The starting design is a 70-residue minibinder that lays two helices against its target, a MurR/RpiR family transcriptional regulator from Thomasclavelia.

Target sequence: MKVFLSQNILFKSNEEISEYLFQQCLDNLVATKENLDLATLLKIVQLFKESEDITFLGDEHDLDEFLLLQIKLLTSGKCAYLFKVSETKTVRSYFFNENSVVVIINVCDGFFHYHDALENAKEVGAKVIYISQDYNKEVADKVDIFYRYGVEWSINTGYVSLYYIGELLEKLCIRNF

Starting binder: SEEEKKLRRILLIQSIGKVFLLLLKRARESGKDSDDDDIIEEMVEPFYNVAERHGNISPEELKEILREYQ

Backbone model:
Amino acid sequence: MKVFLSQNILFKSNEEISEYLFQQCLDNLVATKENLDLATLLKIVQLFKESEDITFLGDEHDLDEFLLLQIKLLTSGKCAYLFKVSETKTVRSYFFNENSVVVIINVCDGFFHYHDALENAKEVGAKVIYISQDYNKEVADKVDIFYRYGVEWSINTGYVSLYYIGELLEKLCIRNF
Amino acid sequence: SEEEKKLRRILLIQSIGKVFLLLLKRARESGKDSDDDDIIEEMVEPFYNVAERHGNISPEELKEILREYQ
């Protein structure tokens, strides 16, 4: 479940809406770039390279930002899936193995939606990568890589930044595969 | 298990099919004939490796499966 920015914001004009959205996107992207952890992104790329298959889990909107990466992975011979949260019942532990990588993309703090998928991946020894705007220590202690982007606790969900991260991972895969 | 292999094959086909439909839409928007066998071959070829290695799907099988998406 996601809370849209306009829920409690009153704008005086259409021009004010445009400027507000621009500034929110810009601030989020700048924060993402200023805190960019390239070393960790390269670790993710190495996990992708070594994996037998890669599965992205997230809300449909969160997953949209990784479609181009999935396309590139598939067309480069790497098995890659995108599964929505509503489809996690289809993705059980017996679909993963120790050579699988699972990427959980959670823009909103609704970790309980991913709890079973995380536990299933851990059961078989798959590697788990968690990408989120907000840090969560409980999750960070359970996953192999926690990657934080954007502005923490922002009402802006940071989808521009998330798209940037997805495209950056694609380019890093191209260079380092 | 055989059930696990069958399901993984189905899920892989669905992933490829989704991407194939996106590529097909773009080809139609550019004026290409999406019924042309040469155009379909060009669009399917990038998936041969992943389909064969991970789905045990031959290039011929993959082409037949994806042609049904038209």

The binder's first helix runs from a target loop carrying Tyr94 and Phe95, across a strand bearing Tyr81 and Phe83, to Ile71 on a target helix. Its second helix rests on the target's Leu74 and Thr75 and the loop beyond them. All structures and binding verdicts here are computed, not measured.

Every edit is to the binder, and each mutant is compared with the working design, the best so far.

## Position 19

Problem: What happens when Val19, in the first helix, changes to Leu?

Solution: The mutant is predicted to bind more weakly. Val19 rests against the target's Ile71, but with leucine the binder has no reliable placement. Both residues are hydrophobic, so the longer side chain may simply lack room. Valine stays.

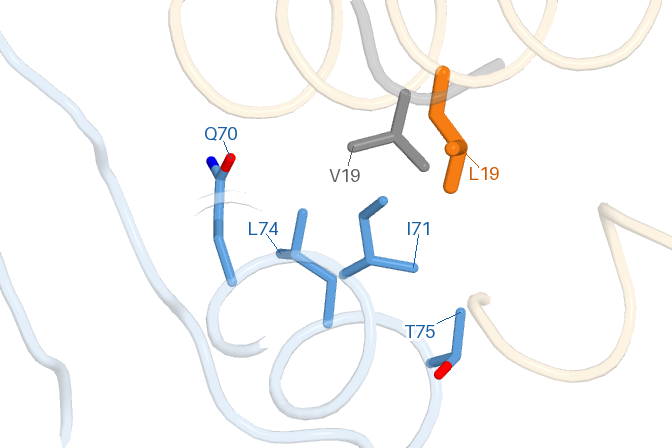
Val19 to Leu laid onto the earlier pose near target Ile71 and Leu74, with the old side chain gray, the new one orange and target residues blue. Throughout, dashed lines are the polar contacts of just the one model drawn; the text goes by what most predictions agree on, which may be fewer bonds.

## Position 50

Problem: How does Val50 to Gln, in the second helix, fare?

Solution: This edit is predicted to be harmful and is dropped. Val50 nestles against the target's Leu74, Gly77 and Cys79, whereas the mutant finds no convincing pose. A long, polar side chain probably fits poorly where a compact, nonpolar one sat.

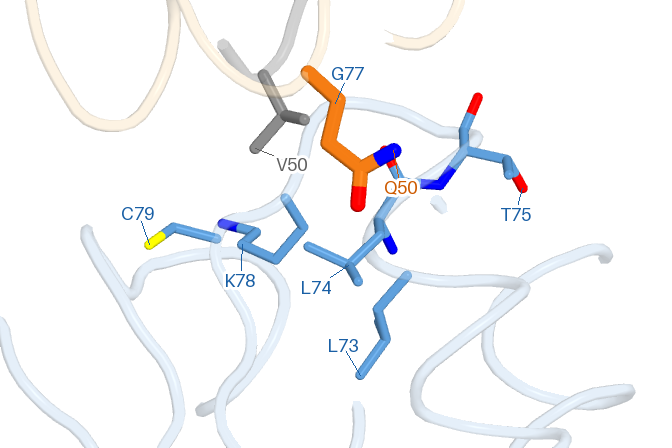
Val50 to Gln laid onto the earlier pose near target Leu74, Gly77 and Cys79.

## Position 4

Problem: What does Glu4 to Gln do at the start of the first helix?

Solution: It is predicted to be helpful. Glu4 lies against the target's Tyr94, while Gln4 leans on neighboring Phe95. The edit removes a negative charge with little change in size, though the contacts alone do not explain the gain. Gln4 enters the working design.

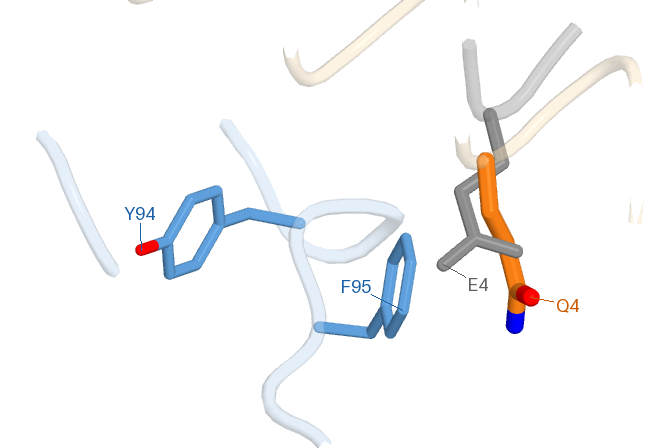
Glu4 to Gln beside target Tyr94 and Phe95.

## Position 22

Problem: What follows from Leu22 to Tyr, farther along the first helix?

Solution: The mutant is predicted to bind more tightly. Leucine touches the target's Leu67, and tyrosine keeps that contact while reaching Ile71. The broad ring plausibly covers more of this hydrophobic helix face. Although the binder's Gln4 loses touch with target Phe95, Tyr22 is carried forward.

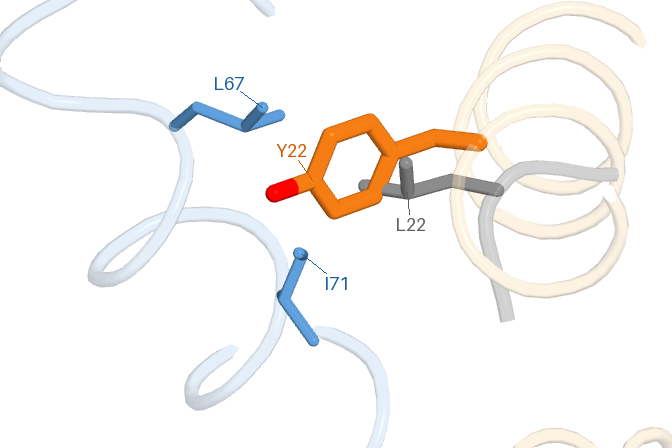
Leu22 to Tyr beside target Leu67 and Ile71.

## Position 50 again

Problem: How does Val50 to Ile compare?

Solution: It is predicted to be strongly deleterious. Isoleucine meets the same target residues, Leu74, Gly77 and Cys79, but the binder's Asn49 comes away from Gly77. Together with the glutamine result, this suggests a snug site where extra length is costly even when nonpolar. Val50 remains.

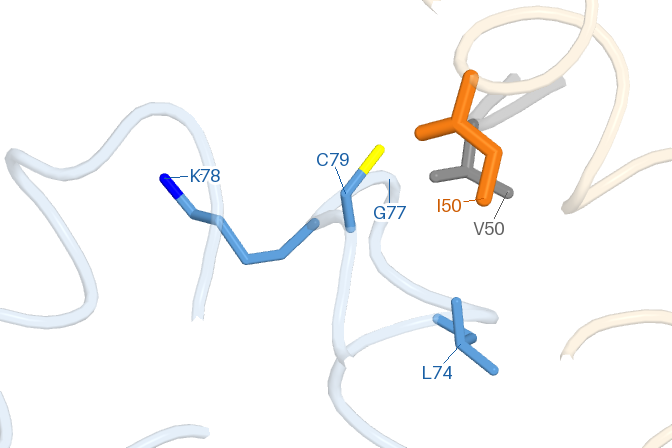
Val50 to Ile beside target Leu74, Gly77 and Cys79.

## Positions 15 and 35

Problem: What comes of pairing Ser15 to Ile with Asp35 to Glu?

Solution: The pair is predicted to be very harmful, and neither edit is kept. Ser15, in the first helix, grazes the target's Gln70, Leu74, Ala80 and Tyr81, while Asp35, in the second, has no lasting contact. The mutant cannot be placed with confidence. Crowding at position 15 is plausible, but this mutant cannot separate the edits.

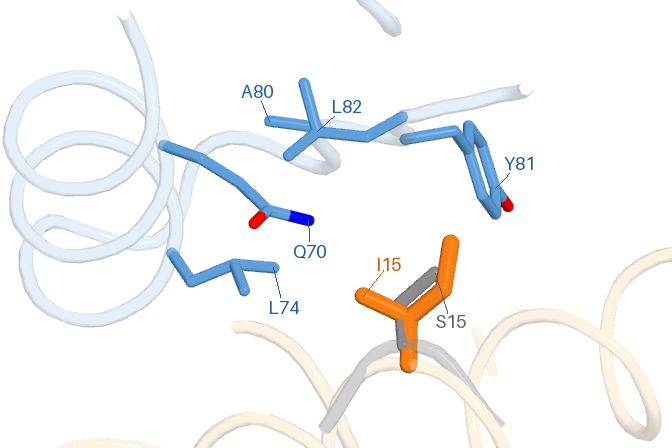
Ser15 to Ile near target Gln70, Leu74, Ala80 and Tyr81.

## Position 46

Problem: What is the effect of Pro46 to Asn in the second helix?

Solution: Binding is predicted to be much weaker. Pro46 sits against the target's Thr75, and with asparagine no dependable pose emerges. Proline's compact ring may suit that surface or help shape the binder's helix, so it stays.

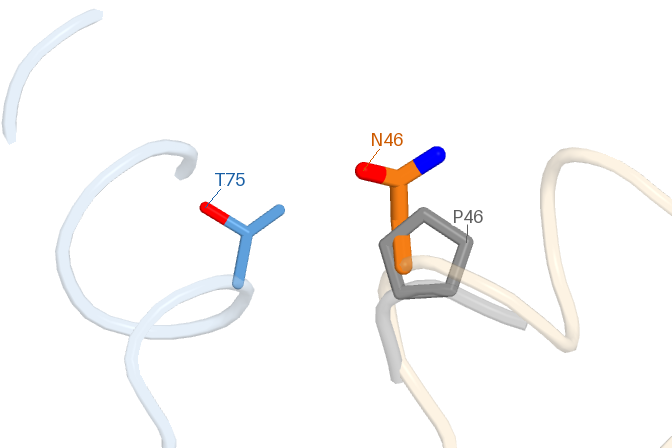
Pro46 to Asn near target Thr75.

## Position 43

Problem: How does the design respond to Met43 to Gln?

Solution: The edit is predicted to be neutral. Neither side chain at this second-helix position holds a contact with the target. The binder's Leu23 picks up target Ile71 without a clear benefit, and the working design is unchanged.

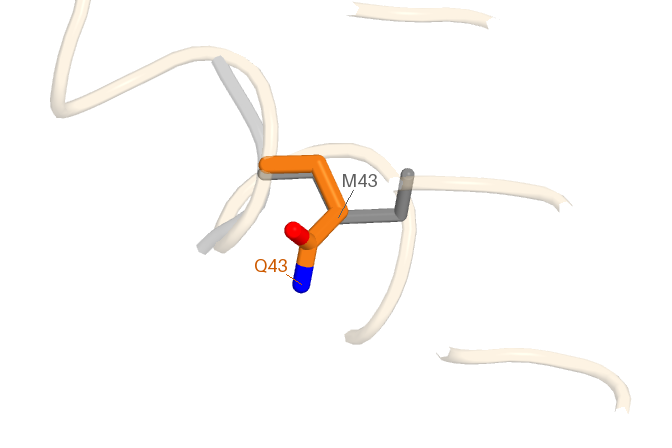
Met43 to Gln, with no target residue close enough to draw.

## Positions 11, 19 and 36

Problem: What do Leu11 to Ile, Val19 to Ala and Asp36 to Glu do together?

Solution: The combination is predicted to be beneficial, and all three edits are kept. Ile11 preserves leucine's contacts with the target's aromatic Tyr81, Phe83 and Phe95. Ala19 still touches target Ile71 but gives up Leu74, and position 36 stays clear of the interface.

Elsewhere, binder Leu12 gains target Tyr81, binder Tyr22 gains Leu68, and binder Leu23 gains Ile71, while binder Asn49 loses Gly77. A smaller residue at 19 may let the first helix settle closer, which would fit the earlier leucine result, but no single edit can take the credit.

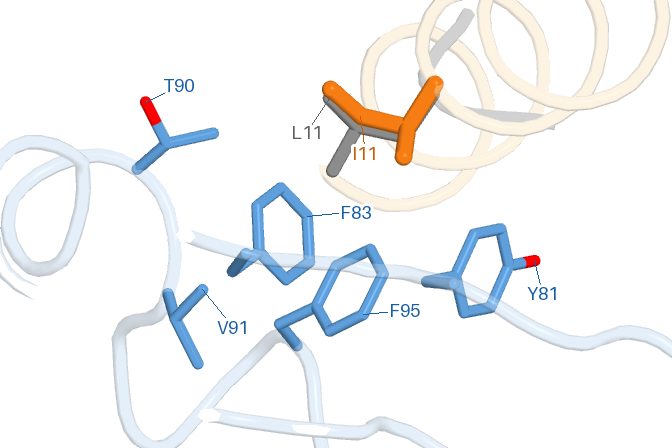
Leu11 to Ile beside target Tyr81, Phe83 and Phe95.

## Positions 4, 7 and 46

Problem: How does a mutant combining Gln4 to His, Leu7 to Ser and Pro46 to Asn behave?

Solution: It is predicted to bind more weakly and is set aside. In the working design, Gln4 now hydrogen-bonds to the backbone of target Tyr94, and histidine keeps only the packing against that residue. Leu7 also touches Tyr94, whereas the short serine makes no steady contact. Asn46 still meets target Thr75, though its earlier result alone makes it a suspect too.

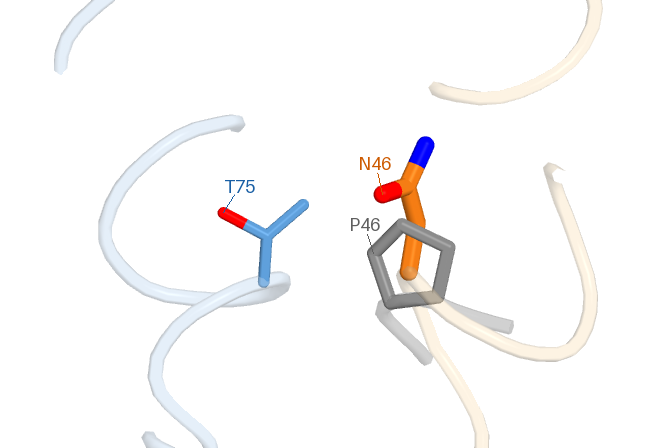
Pro46 to Asn beside target Thr75.

## Positions 8, 16 and 22

Problem: What happens with Arg8 to Lys, Ile16 to Asp and Tyr22 to Gln, all in the first helix?

Solution: Together they are predicted to be highly deleterious, and none is adopted. Arg8 forms a salt bridge with target Asp53 and both packs against Phe95 and hydrogen-bonds to its backbone. Ile16 brushes target Leu74, and Tyr22 covers Leu67, Leu68 and Ile71.

The mutant has no trustworthy pose. Lysine keeps the charge but lacks arginine's flat hydrogen-bonding group, and the other edits put charged or polar groups beside hydrophobic surface. Any of these could contribute.

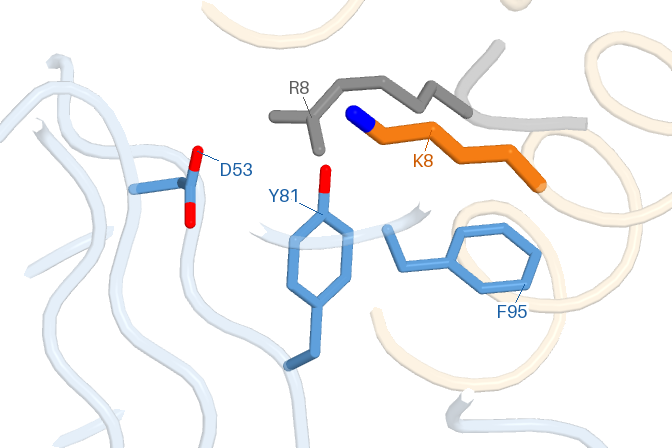
Arg8 to Lys near target Asp53, Tyr81 and Phe95.

## Position 43 again

Problem: What does Met43 to Gln do in the present working design?

Solution: This time it is predicted to be helpful, and Gln43 is kept. Neither residue engages the target, so contacts offer no explanation. The edit's value may depend on the changes adopted since it was first tried.

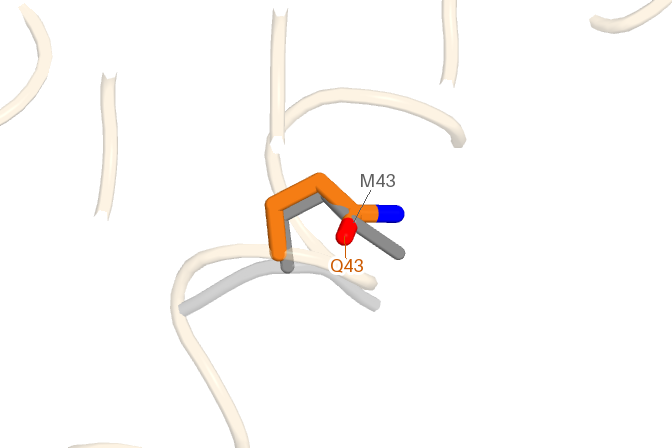
Met43 to Gln, with no target residue within drawing range.

## Position 4 again

Problem: What if Gln4 goes back to Glu?

Solution: The reversal is predicted to be harmless, with no gain either. Glutamate still lies against target Tyr94 but lacks the hydrogen bond to its backbone. That bond seems to matter little here, and glutamine's earlier advantage may depend on context. The working design keeps Gln4.

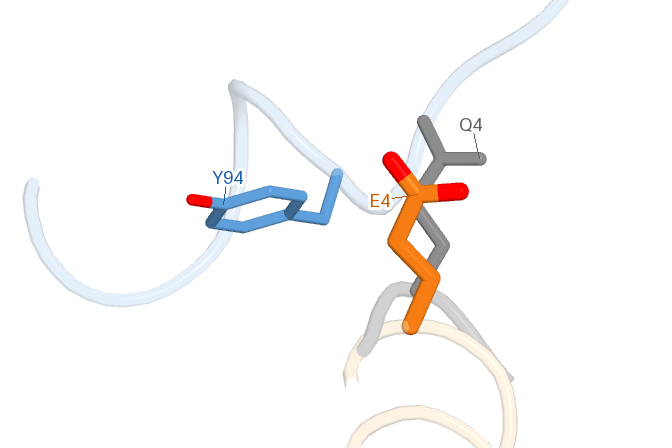
Gln4 to Glu beside target Tyr94.

## Positions 7 and 39

Problem: What results from Leu7 to Tyr together with Ile39 to Glu?

Solution: Tighter binding is predicted, and both edits are carried forward. Leu7 touches the target's Tyr94 and Phe95, while Tyr7 turns to Val91. Position 39, in the second helix, has no stable target contact either way.

Binder Ser15 gains a hydrogen bond to the backbone of target Leu82, binder Arg8 gains Tyr81, and binder Ile16 packs against Leu74. In exchange, binder Gln4 loses its packing on target Tyr94, binder Arg8 its hydrogen bond to Phe95, and binder Ile11 its contact with Thr90. The first helix seems to reseat, though either edit could be responsible.

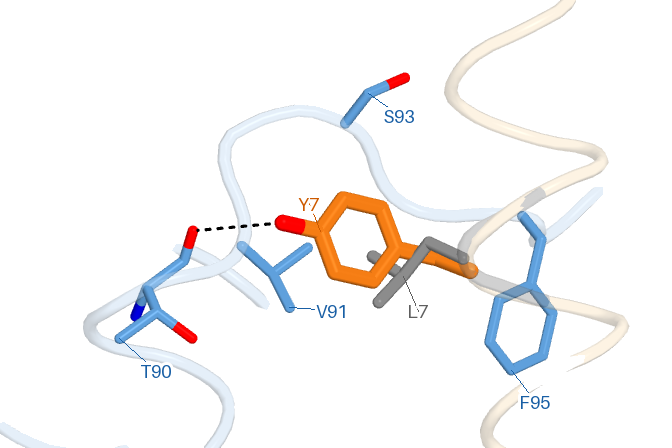
Leu7 to Tyr near target Val91 and Phe95, with the old binder laid onto the new pose.

## Position 15

Problem: How does Ser15 to Ile fare on its own?

Solution: The edit is predicted to be harmful. Ser15 packs against target Tyr81 and hydrogen-bonds to Gln70 through its own backbone, and to the backbone of Leu82. Isoleucine touches target Leu74 and Tyr81 but makes neither bond.

Binder Ala19 gains target Ile71, but the contacts from binder Tyr7, Arg8 and Ile16 to target Val91, Tyr81 and Leu74, respectively, disappear. A small hydroxyl-bearing residue probably fits better here, consistent with the earlier paired mutant. Ser15 stays.

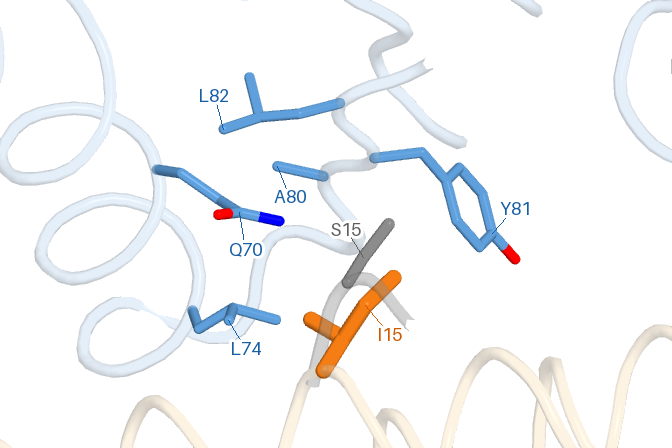
Ser15 to Ile beside target Gln70, Leu74, Tyr81 and Leu82.

## What the target wants

The best design overall has a confidently modelled interface and is predicted to bind far more tightly than the start. It carries Gln4, Tyr7, Ile11, Ala19, Tyr22, Glu36, Glu39 and Gln43.

Final binder: SEEQKKYRRIILIQSIGKAFLYLLKRARESGKDSDEDDEIEEQVEPFYNVAERHGNISPEELKEILREYQ

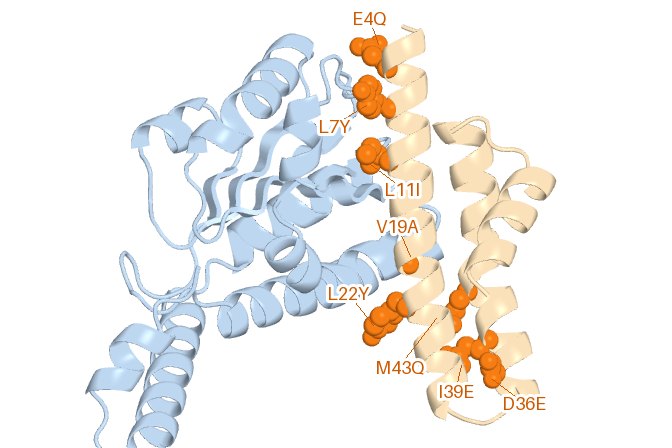
The final complex, with the target pale blue, the binder pale orange and side chains that differ from the start as orange spheres.

The predictions favor a first helix that covers the target's hydrophobic surfaces. An aromatic residue at binder position 22 suits target Leu67, Leu68 and Ile71, and an aliphatic one at 11 meets Tyr81, Phe83 and Phe95. Binder Arg8 also lies against that aromatic patch, and binder Lys18 forms a salt bridge with target Asp64. Tyrosine at 7 and alanine at 19 are favored only as parts of combinations, while position 4 accepts glutamine or glutamate.

At close quarters, the predictions favor compact binder residues: a hydrogen-bonding serine at 15, proline at 46 against target Thr75, and valine at 50 against target Gly77 and Cys79. They argue against added bulk at 15, 19 or 50, against asparagine at 46 and, less certainly, against polar replacements at 7, 16 and 22.